Interviewer: The target is the bacterial addiction module toxin RelE: MNTHPTKWTLEFTERANKDFKKLDAETYRRIKNFIDKSLLQAENPRLLGKPLSGNLKEFWRYRVGDYRLVCEIFDHKLTIVALKIDHRSKVYKKVHLLKSSV

The starting nanobody is: QVQLQESGGGLVQAGGSLRLSCAASGFTGTPLKTGWYRQAPGKEREFVAWIFNSGSTYYADSVKGRFTISRDNAKNTVYLQMNSLKPEDTAVYYCARTAFDGDDLKRYWGQGTQVTVSS

A model of the two together, with the target as the first chain:
């Protein structure tokens, strides 16, 4: 009542948009549900994921089934920027994409 | 050869202004964002500002309203306009770029340019 809920918003990079568009319908729905129901509703979205290693620690990864969503979080704007979506097994994903482009 | 070259640093009185430039060359990957970090003596390198390839901008709280990041795509150059400078802004300012190399994110740094704000 006395506290307004934190309202995170999501922005997509061009790469993340392309990655989203390549997903099958079931995977798209699972990642969309994670974003809408968990990530954007969290008080601290960092608690749902882990930072990348090395000099990329400002980026956060979230596991959704066999996929990984990579984001950057801007607390001042309450904005999460989705950077890319990978299959956790890059070898499987690369082979599938190459076959699709033939 | 990948390079980020900063320029525009120097000595300025408190309340003054400087404009930093970062010229990028030799990049073959898809850029994601280019921007600025700074490092004061005895402190960790801290985020200042980013401009994403989309044009979206993000600022650290400590510089919001005083600093403006922009870019000139024809010159492959990103600028940081720094107004109302304070002694606390004294630091080495580093241009940084994050880009995709295939599926991997990679971070690139310039050599840095000194900004000194005297009281």
């Amino acid at each position: 009542m006395n506290t307004h809920p934190t309202k995170w918003t999501l922005e997509f990079t061009e790469r993340a948009n392309k990655d989203f568009k390549k997903l099958d319908a079931e995977t798209y729905r699972r990642i969309k549900n994670f974003i809408d129901k968990s990530l954007l509703q969290a008080e601290n979205p960092r608690l749902l994921g882990k930072p990348l290693s090395g000099n990329l620690k400002e980026f956060w990864r979230y596991r959704v089934g066999d996929y990984r969503l990579v984001c950057e979080i801007f607390d001042h704007k309450l904005t999460i920027v989705a950077l890319k979506i990978d299959h956790r097994s890059k070898v499987y994903k690369k082979v599938h994409l190459l076959k699709s482009s033939v | 050869q990948v390079q980020l070259q900063e320029s525009g640093g120097g000595l300025v009185q408190a309340g003054g202004s400087l404009r930093l430039s970062c010229a990028a060359s030799g990049f073959t990957g898809t850029p994601l964002k280019t921007g600025w970090y700074r490092q004061a003596p005895g402190k960790e390198r801290e985020f200042v500002a980013w401009i994403f390839n989309s044009g979206s901008t993000y600022y650290a709280d400590s510089v919001k309203g005083r600093f403006t990041i922009s870019r000139d795509n024809a010159k492959n150059t990103v600028y940081l306009q720094m107004n109302s400078l304070k002694p606390e802004d004294t630091a080495v300012y580093y241009c940084a770029r994050t880009a995709f190399d295939g599926d991997d994110l990679k971070r690139y740094w310039g050599q840095g340019t000194q900004v000194t704000v005297s009281s």

Designer: All structures and binding outcomes here come from prediction rather than measurement.

Interviewer: Numbering straight along each chain, what does W50R do in the nanobody's CDR2?

Designer: The calculation strongly disfavors it. The tryptophan lies against the target's F74, and with arginine no reliable binding arrangement emerges. A flexible, charged side chain is probably a poor substitute for a broad ring beside phenylalanine. W50 stays.

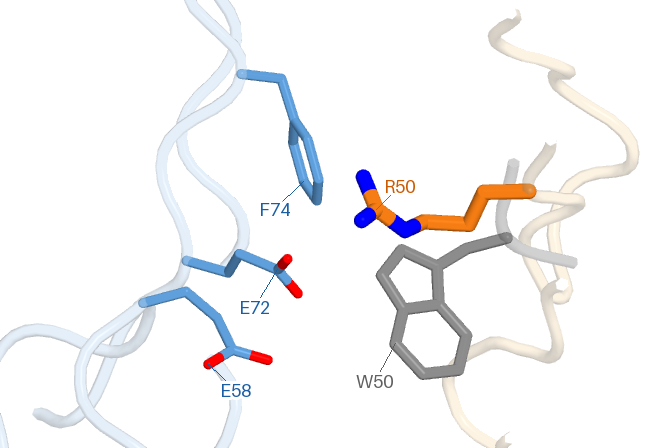
W50R is shown with the old side chain in gray, the new one in orange, and target residues E58, E72 and F74 in blue. These views use one predicted model apiece and draw its polar contacts as dashes; the text counts only contacts that most of the models share.

Interviewer: What about T98I, in CDR3?

Designer: It is neither favored nor disfavored. Both threonine and isoleucine touch F59 in a target loop. They share a branched shape, and the extra hydrophobic bulk brings no apparent gain, so T98 remains.

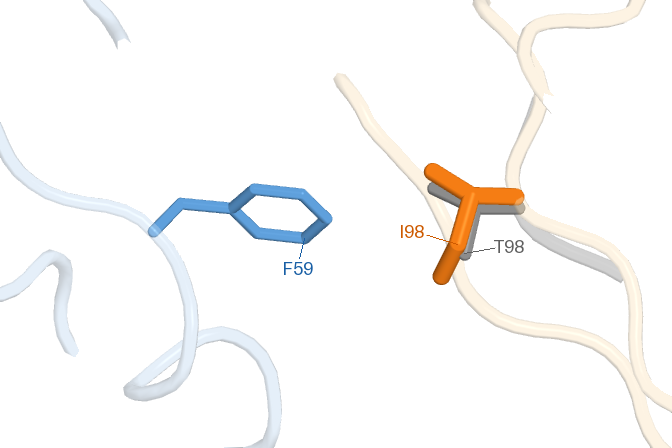
T98I is shown with the target's F59.

Interviewer: And R107A, further along CDR3?

Designer: That candidate is heavily disfavored. The arginine forms a salt bridge with the target's E58, whereas the alanine variant cannot be placed with confidence. Losing the charge pair is a likely cause.

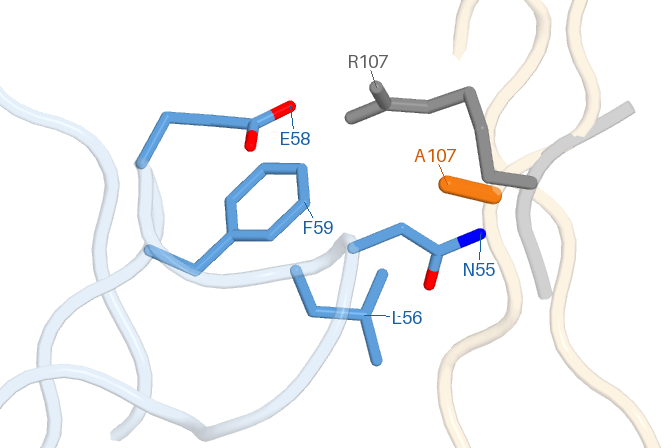
R107A appears with target residues N55, L56, E58 and F59.

Interviewer: How does Y58M in CDR2 fare?

Designer: It is favored by the calculation and becomes the best design so far. Tyrosine hydrogen-bonds to the target's E11 and touches its F74, K77, T79 and V81, while methionine keeps only F74. The binder also loses L32's contact with target T13, and the hydrogen bonds from T57 and D61 to target K77 and H76.

In exchange, binder L32 reaches target F59, and binder R107 meets target L56 and hydrogen-bonds to the backbone of target N55. The slimmer, flexible methionine may let the nanobody settle toward that loop.

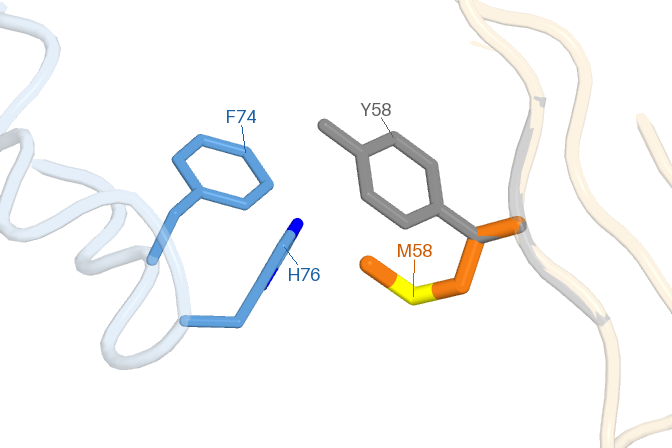
Y58M is shown with target F74 and H76, with the old binder laid onto the new pose.

Interviewer: With M58 carried forward, what does F52R do in CDR2?

Designer: It comes out disfavored. Phenylalanine rests against the target's F74, while arginine instead forms a salt bridge with target E72, and binder W50 picks up contact with F74. The new charge pair apparently does not make up for the ring, so F52 stays.

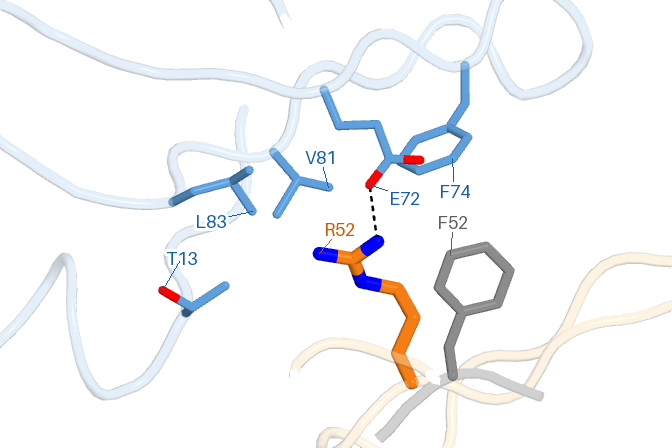
F52R is drawn with target T13, E72, F74, V81 and L83.

Interviewer: What happens to R107A on the design carrying M58?

Designer: Here too the calculation strongly disfavors it. In this design the arginine pairs with target E58, lies along target N55 and L56, and bonds to the N55 backbone. Alanine has neither the reach nor the charge for that, and the predicted complex becomes uncertain.

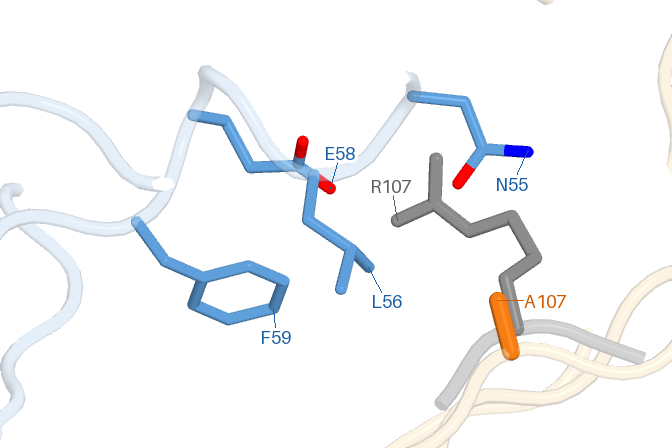
R107A is laid onto the earlier design's pose, with target N55, L56, E58 and F59.

Interviewer: How about F100L, in CDR3?

Designer: It is disfavored by a wide margin. The phenylalanine nestles against the target's R15, L83 and K84, and arginine and lysine both have long carbon stretches that can support a ring. Leucine yields no dependable placement, suggesting that hydrophobicity alone is insufficient.

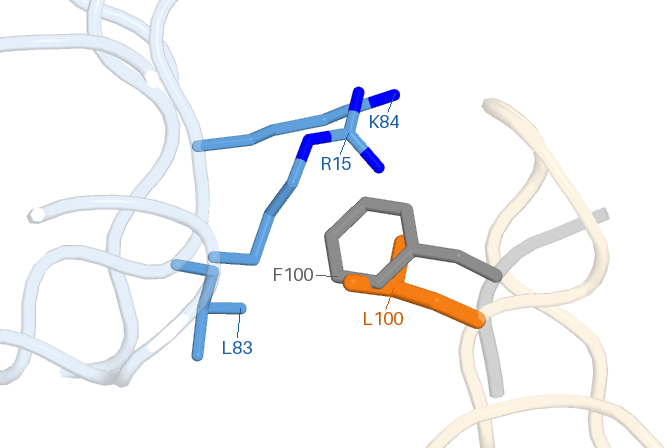
F100L appears with target R15, L83 and K84.

Interviewer: And F100M at the same position?

Designer: This is also strongly disfavored. Methionine keeps target K84 but loses R15 and L83. Elsewhere, binder L32 parts from target F59, and binder R107 from target L56. A thin chain seems unable to fill the space as the ring does.

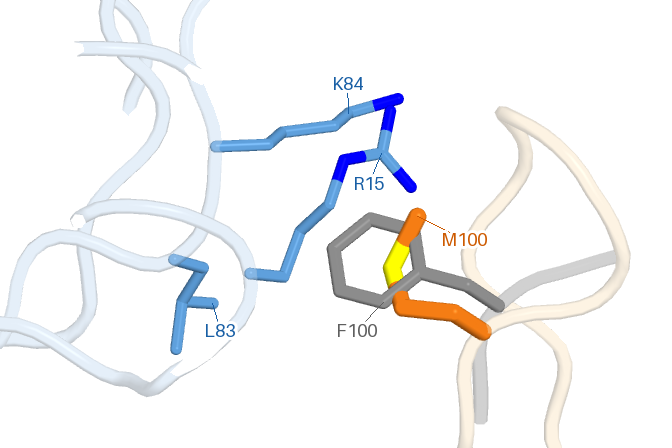
F100M is shown beside target R15, L83 and K84.

Interviewer: What does T98L give in CDR3?

Designer: A heavily disfavored candidate. Threonine touches the target's F59, but with leucine there is no convincing docked arrangement. Since isoleucine is tolerated in the starting design, branching close to the backbone may matter, although the two mutations are made on different backgrounds.

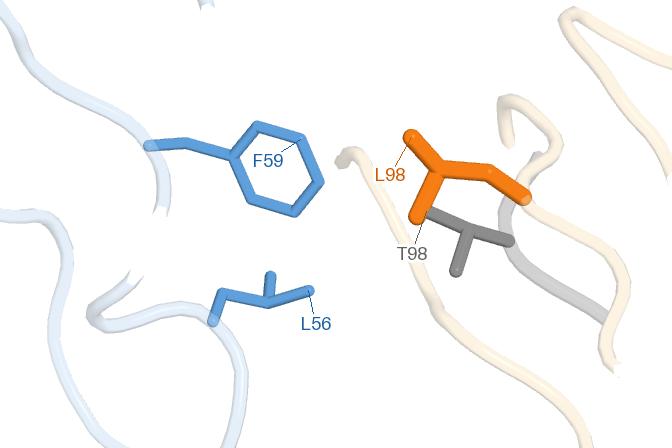
T98L is drawn with target L56 and F59.

Interviewer: Turning to CDR1, what about K33N?

Designer: The calculation disfavors it sharply. Lysine forms salt bridges with the target's E58 and E72, linking a loop and a strand. Asparagine is shorter and neutral, which probably explains why the binder's position becomes unreliable.

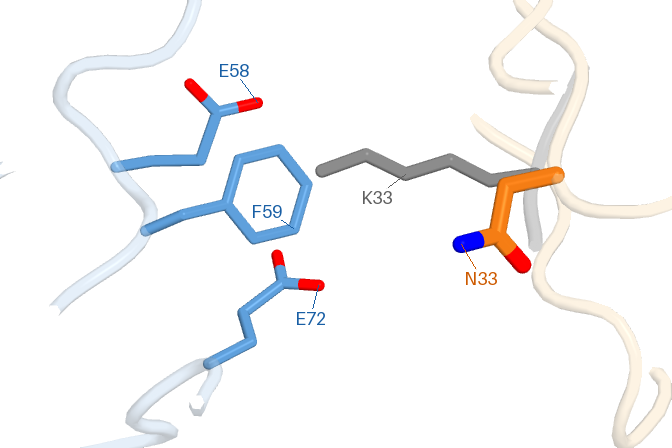
K33N is laid onto the earlier design's pose, with target E58, F59 and E72.

Interviewer: How does R107L in CDR3 compare with the best design so far?

Designer: It is strongly disfavored, with no trustworthy complex predicted. Leucine could in principle supply some of arginine's nonpolar contact with target L56, but it cannot bond to the target's N55 backbone or pair with its E58. Together with alanine, this points to a need for the long, charged side chain.

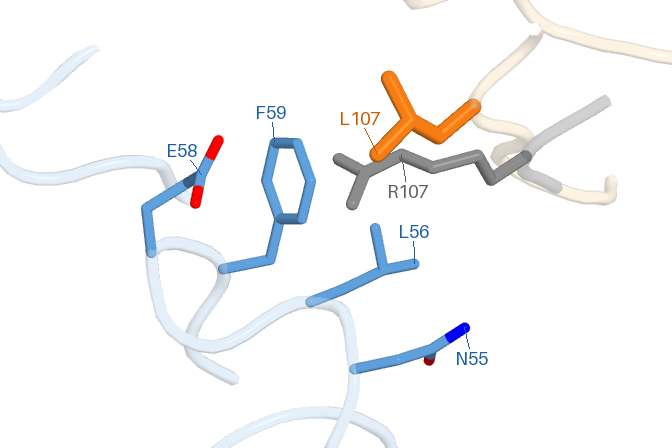
R107L appears with target N55, L56, E58 and F59.

Interviewer: What about F100Y, in the same loop?

Designer: That mutation is greatly disfavored. Tyrosine still touches target R15 and K84, but trades packing against target L83 for a hydrogen bond to its backbone, and the binder shifts. Binder W50 and R107 gain contact with target F74 and F59, respectively, while binder F52 and L32 lose those same partners. Binder K33 also loses its salt bridge to target E58. Accommodating the hydroxyl seems to disturb the wider interface.

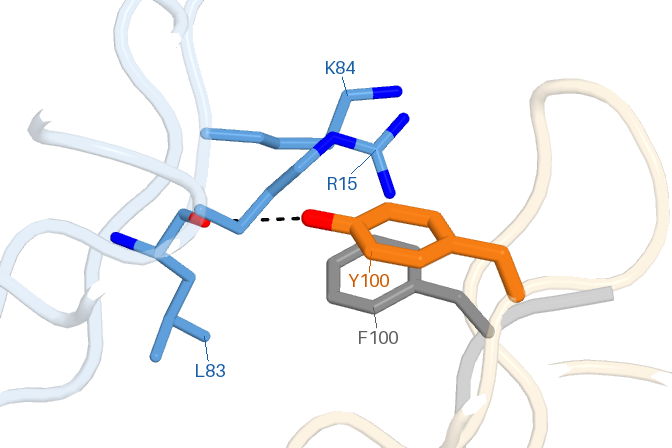
F100Y is shown with target R15, L83 and K84.

Interviewer: And F52Y, in CDR2?

Designer: The calculation favors it, so Y52 joins M58 in the best design so far. The ring stays against target F74, and tyrosine also touches target E72 and hydrogen-bonds to it. Unlike arginine, it engages the glutamate while keeping the aromatic contact, which plausibly accounts for the gain.

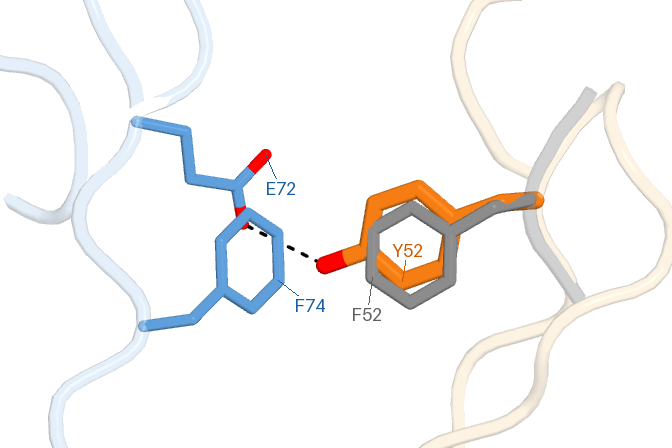
F52Y is drawn with target E72 and F74.

Interviewer: On that design, what does F100E do in CDR3?

Designer: It is very much disfavored, and the model finds no secure placement. Glutamate might seem suited to the target's positive R15 and K84, but it removes the ring that lies against them and L83. This patch appears to reward packing more than charge pairing.

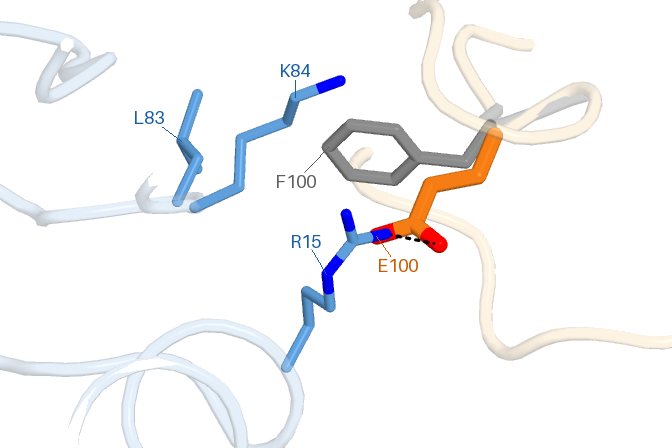
F100E appears beside target R15, L83 and K84.

Interviewer: How does K33R fare in CDR1?

Designer: It is strongly disfavored by the calculation. Like lysine, arginine forms salt bridges with target E58 and E72 and touches target F59, so the contacts do not explain the result. K33 stays.

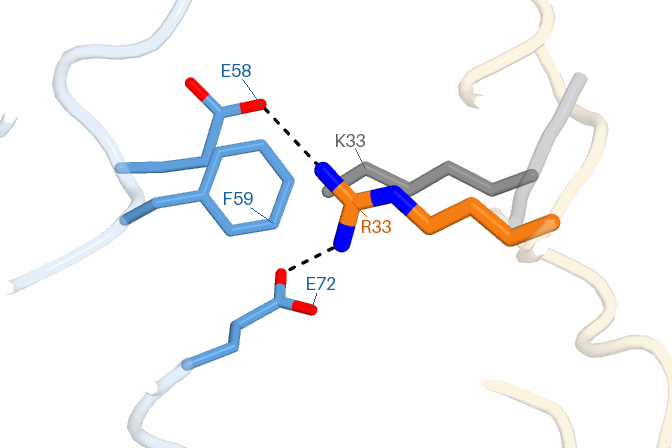
K33R is shown with target E58, F59 and E72.

Interviewer: What about Y52L, in CDR2?

Designer: The calculation heavily disfavors this one. Leucine still meets target F74 but loses tyrosine's hydrogen bond and packing with target E72. The binder shifts, and its L32 and K33 both come away from target F59. The tyrosine may therefore help set the overall orientation.

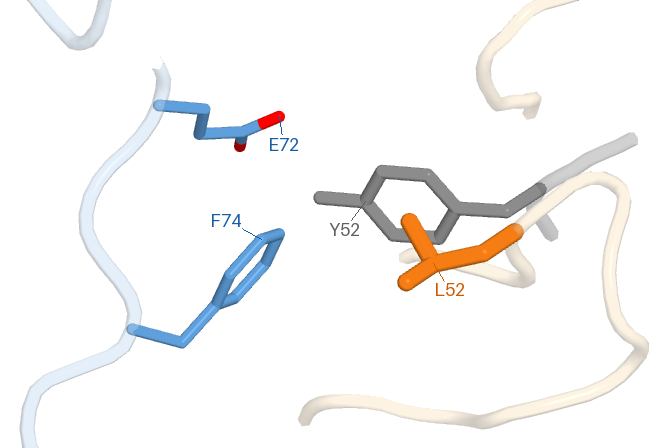
Y52L is drawn with target E72 and F74.

Interviewer: And L105H, in CDR3?

Designer: It is disfavored by a large margin. Leucine sits against the target's F59, and histidine leaves the binding arrangement unresolved. A polar ring is probably a poor match for that hydrophobic spot.

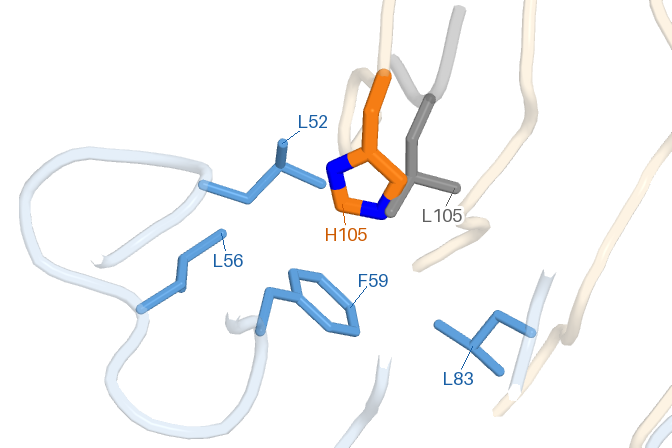
L105H appears with target L52, L56, F59 and L83.

Interviewer: What does the neighboring mutation D104E do?

Designer: The calculation shows no real preference. Either acid only grazes the target's K84, so the same charge on a longer chain seems to matter little. D104 is kept.

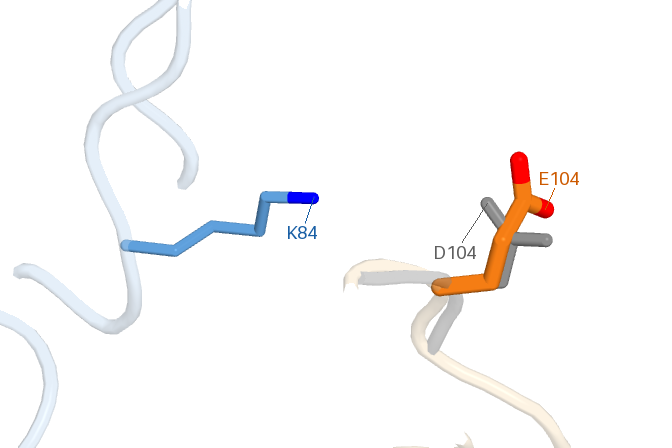
D104E is shown with the target's K84.

Interviewer: Which design is best overall?

Designer: The one carrying F52Y/Y58M. It is strongly favored over the start, and its interface is predicted with moderate confidence. Its sequence is: QVQLQESGGGLVQAGGSLRLSCAASGFTGTPLKTGWYRQAPGKEREFVAWIYNSGSTMYADSVKGRFTISRDNAKNTVYLQMNSLKPEDTAVYYCARTAFDGDDLKRYWGQGTQVTVSS

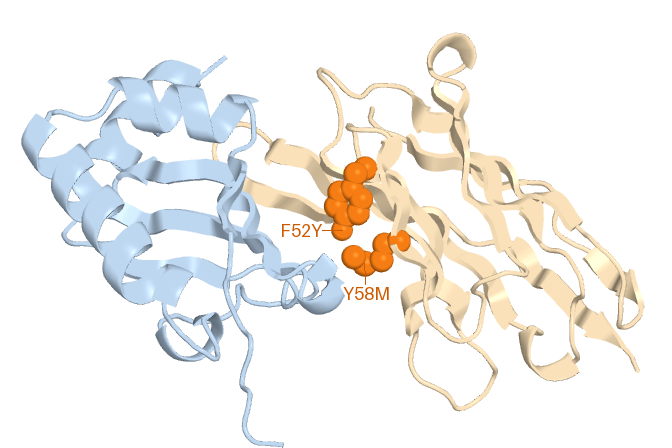
The whole final complex shows the target in pale blue and the binder in pale orange, with the F52Y/Y58M side chains as orange spheres.

Interviewer: What does this target want from a binder?

Designer: The predictions favor positive side chains facing the target's acids: lysine at binder position 33 for E58 and E72, and arginine at 107 for E58 and the adjoining loop. They favor phenylalanine at binder position 100 against target R15, L83 and K84, where binder G102 and D103 add polar contacts that no mutation here tests.

Around target F59, the preferred design has binder L32, T98 and L105. At target F74, the predictions favor methionine at binder position 58 and tyrosine at 52, whose hydroxyl also reaches target E72.

They argue against arginine at binder positions 50 and 52, leucine at 52 and 98, histidine at 105, and shorter, neutral residues at 33 and 107. Even the conservative K33R and F100Y are strongly disfavored, as is every other replacement tried for F100, so predicted binding seems to depend on exact shape as well as chemical class.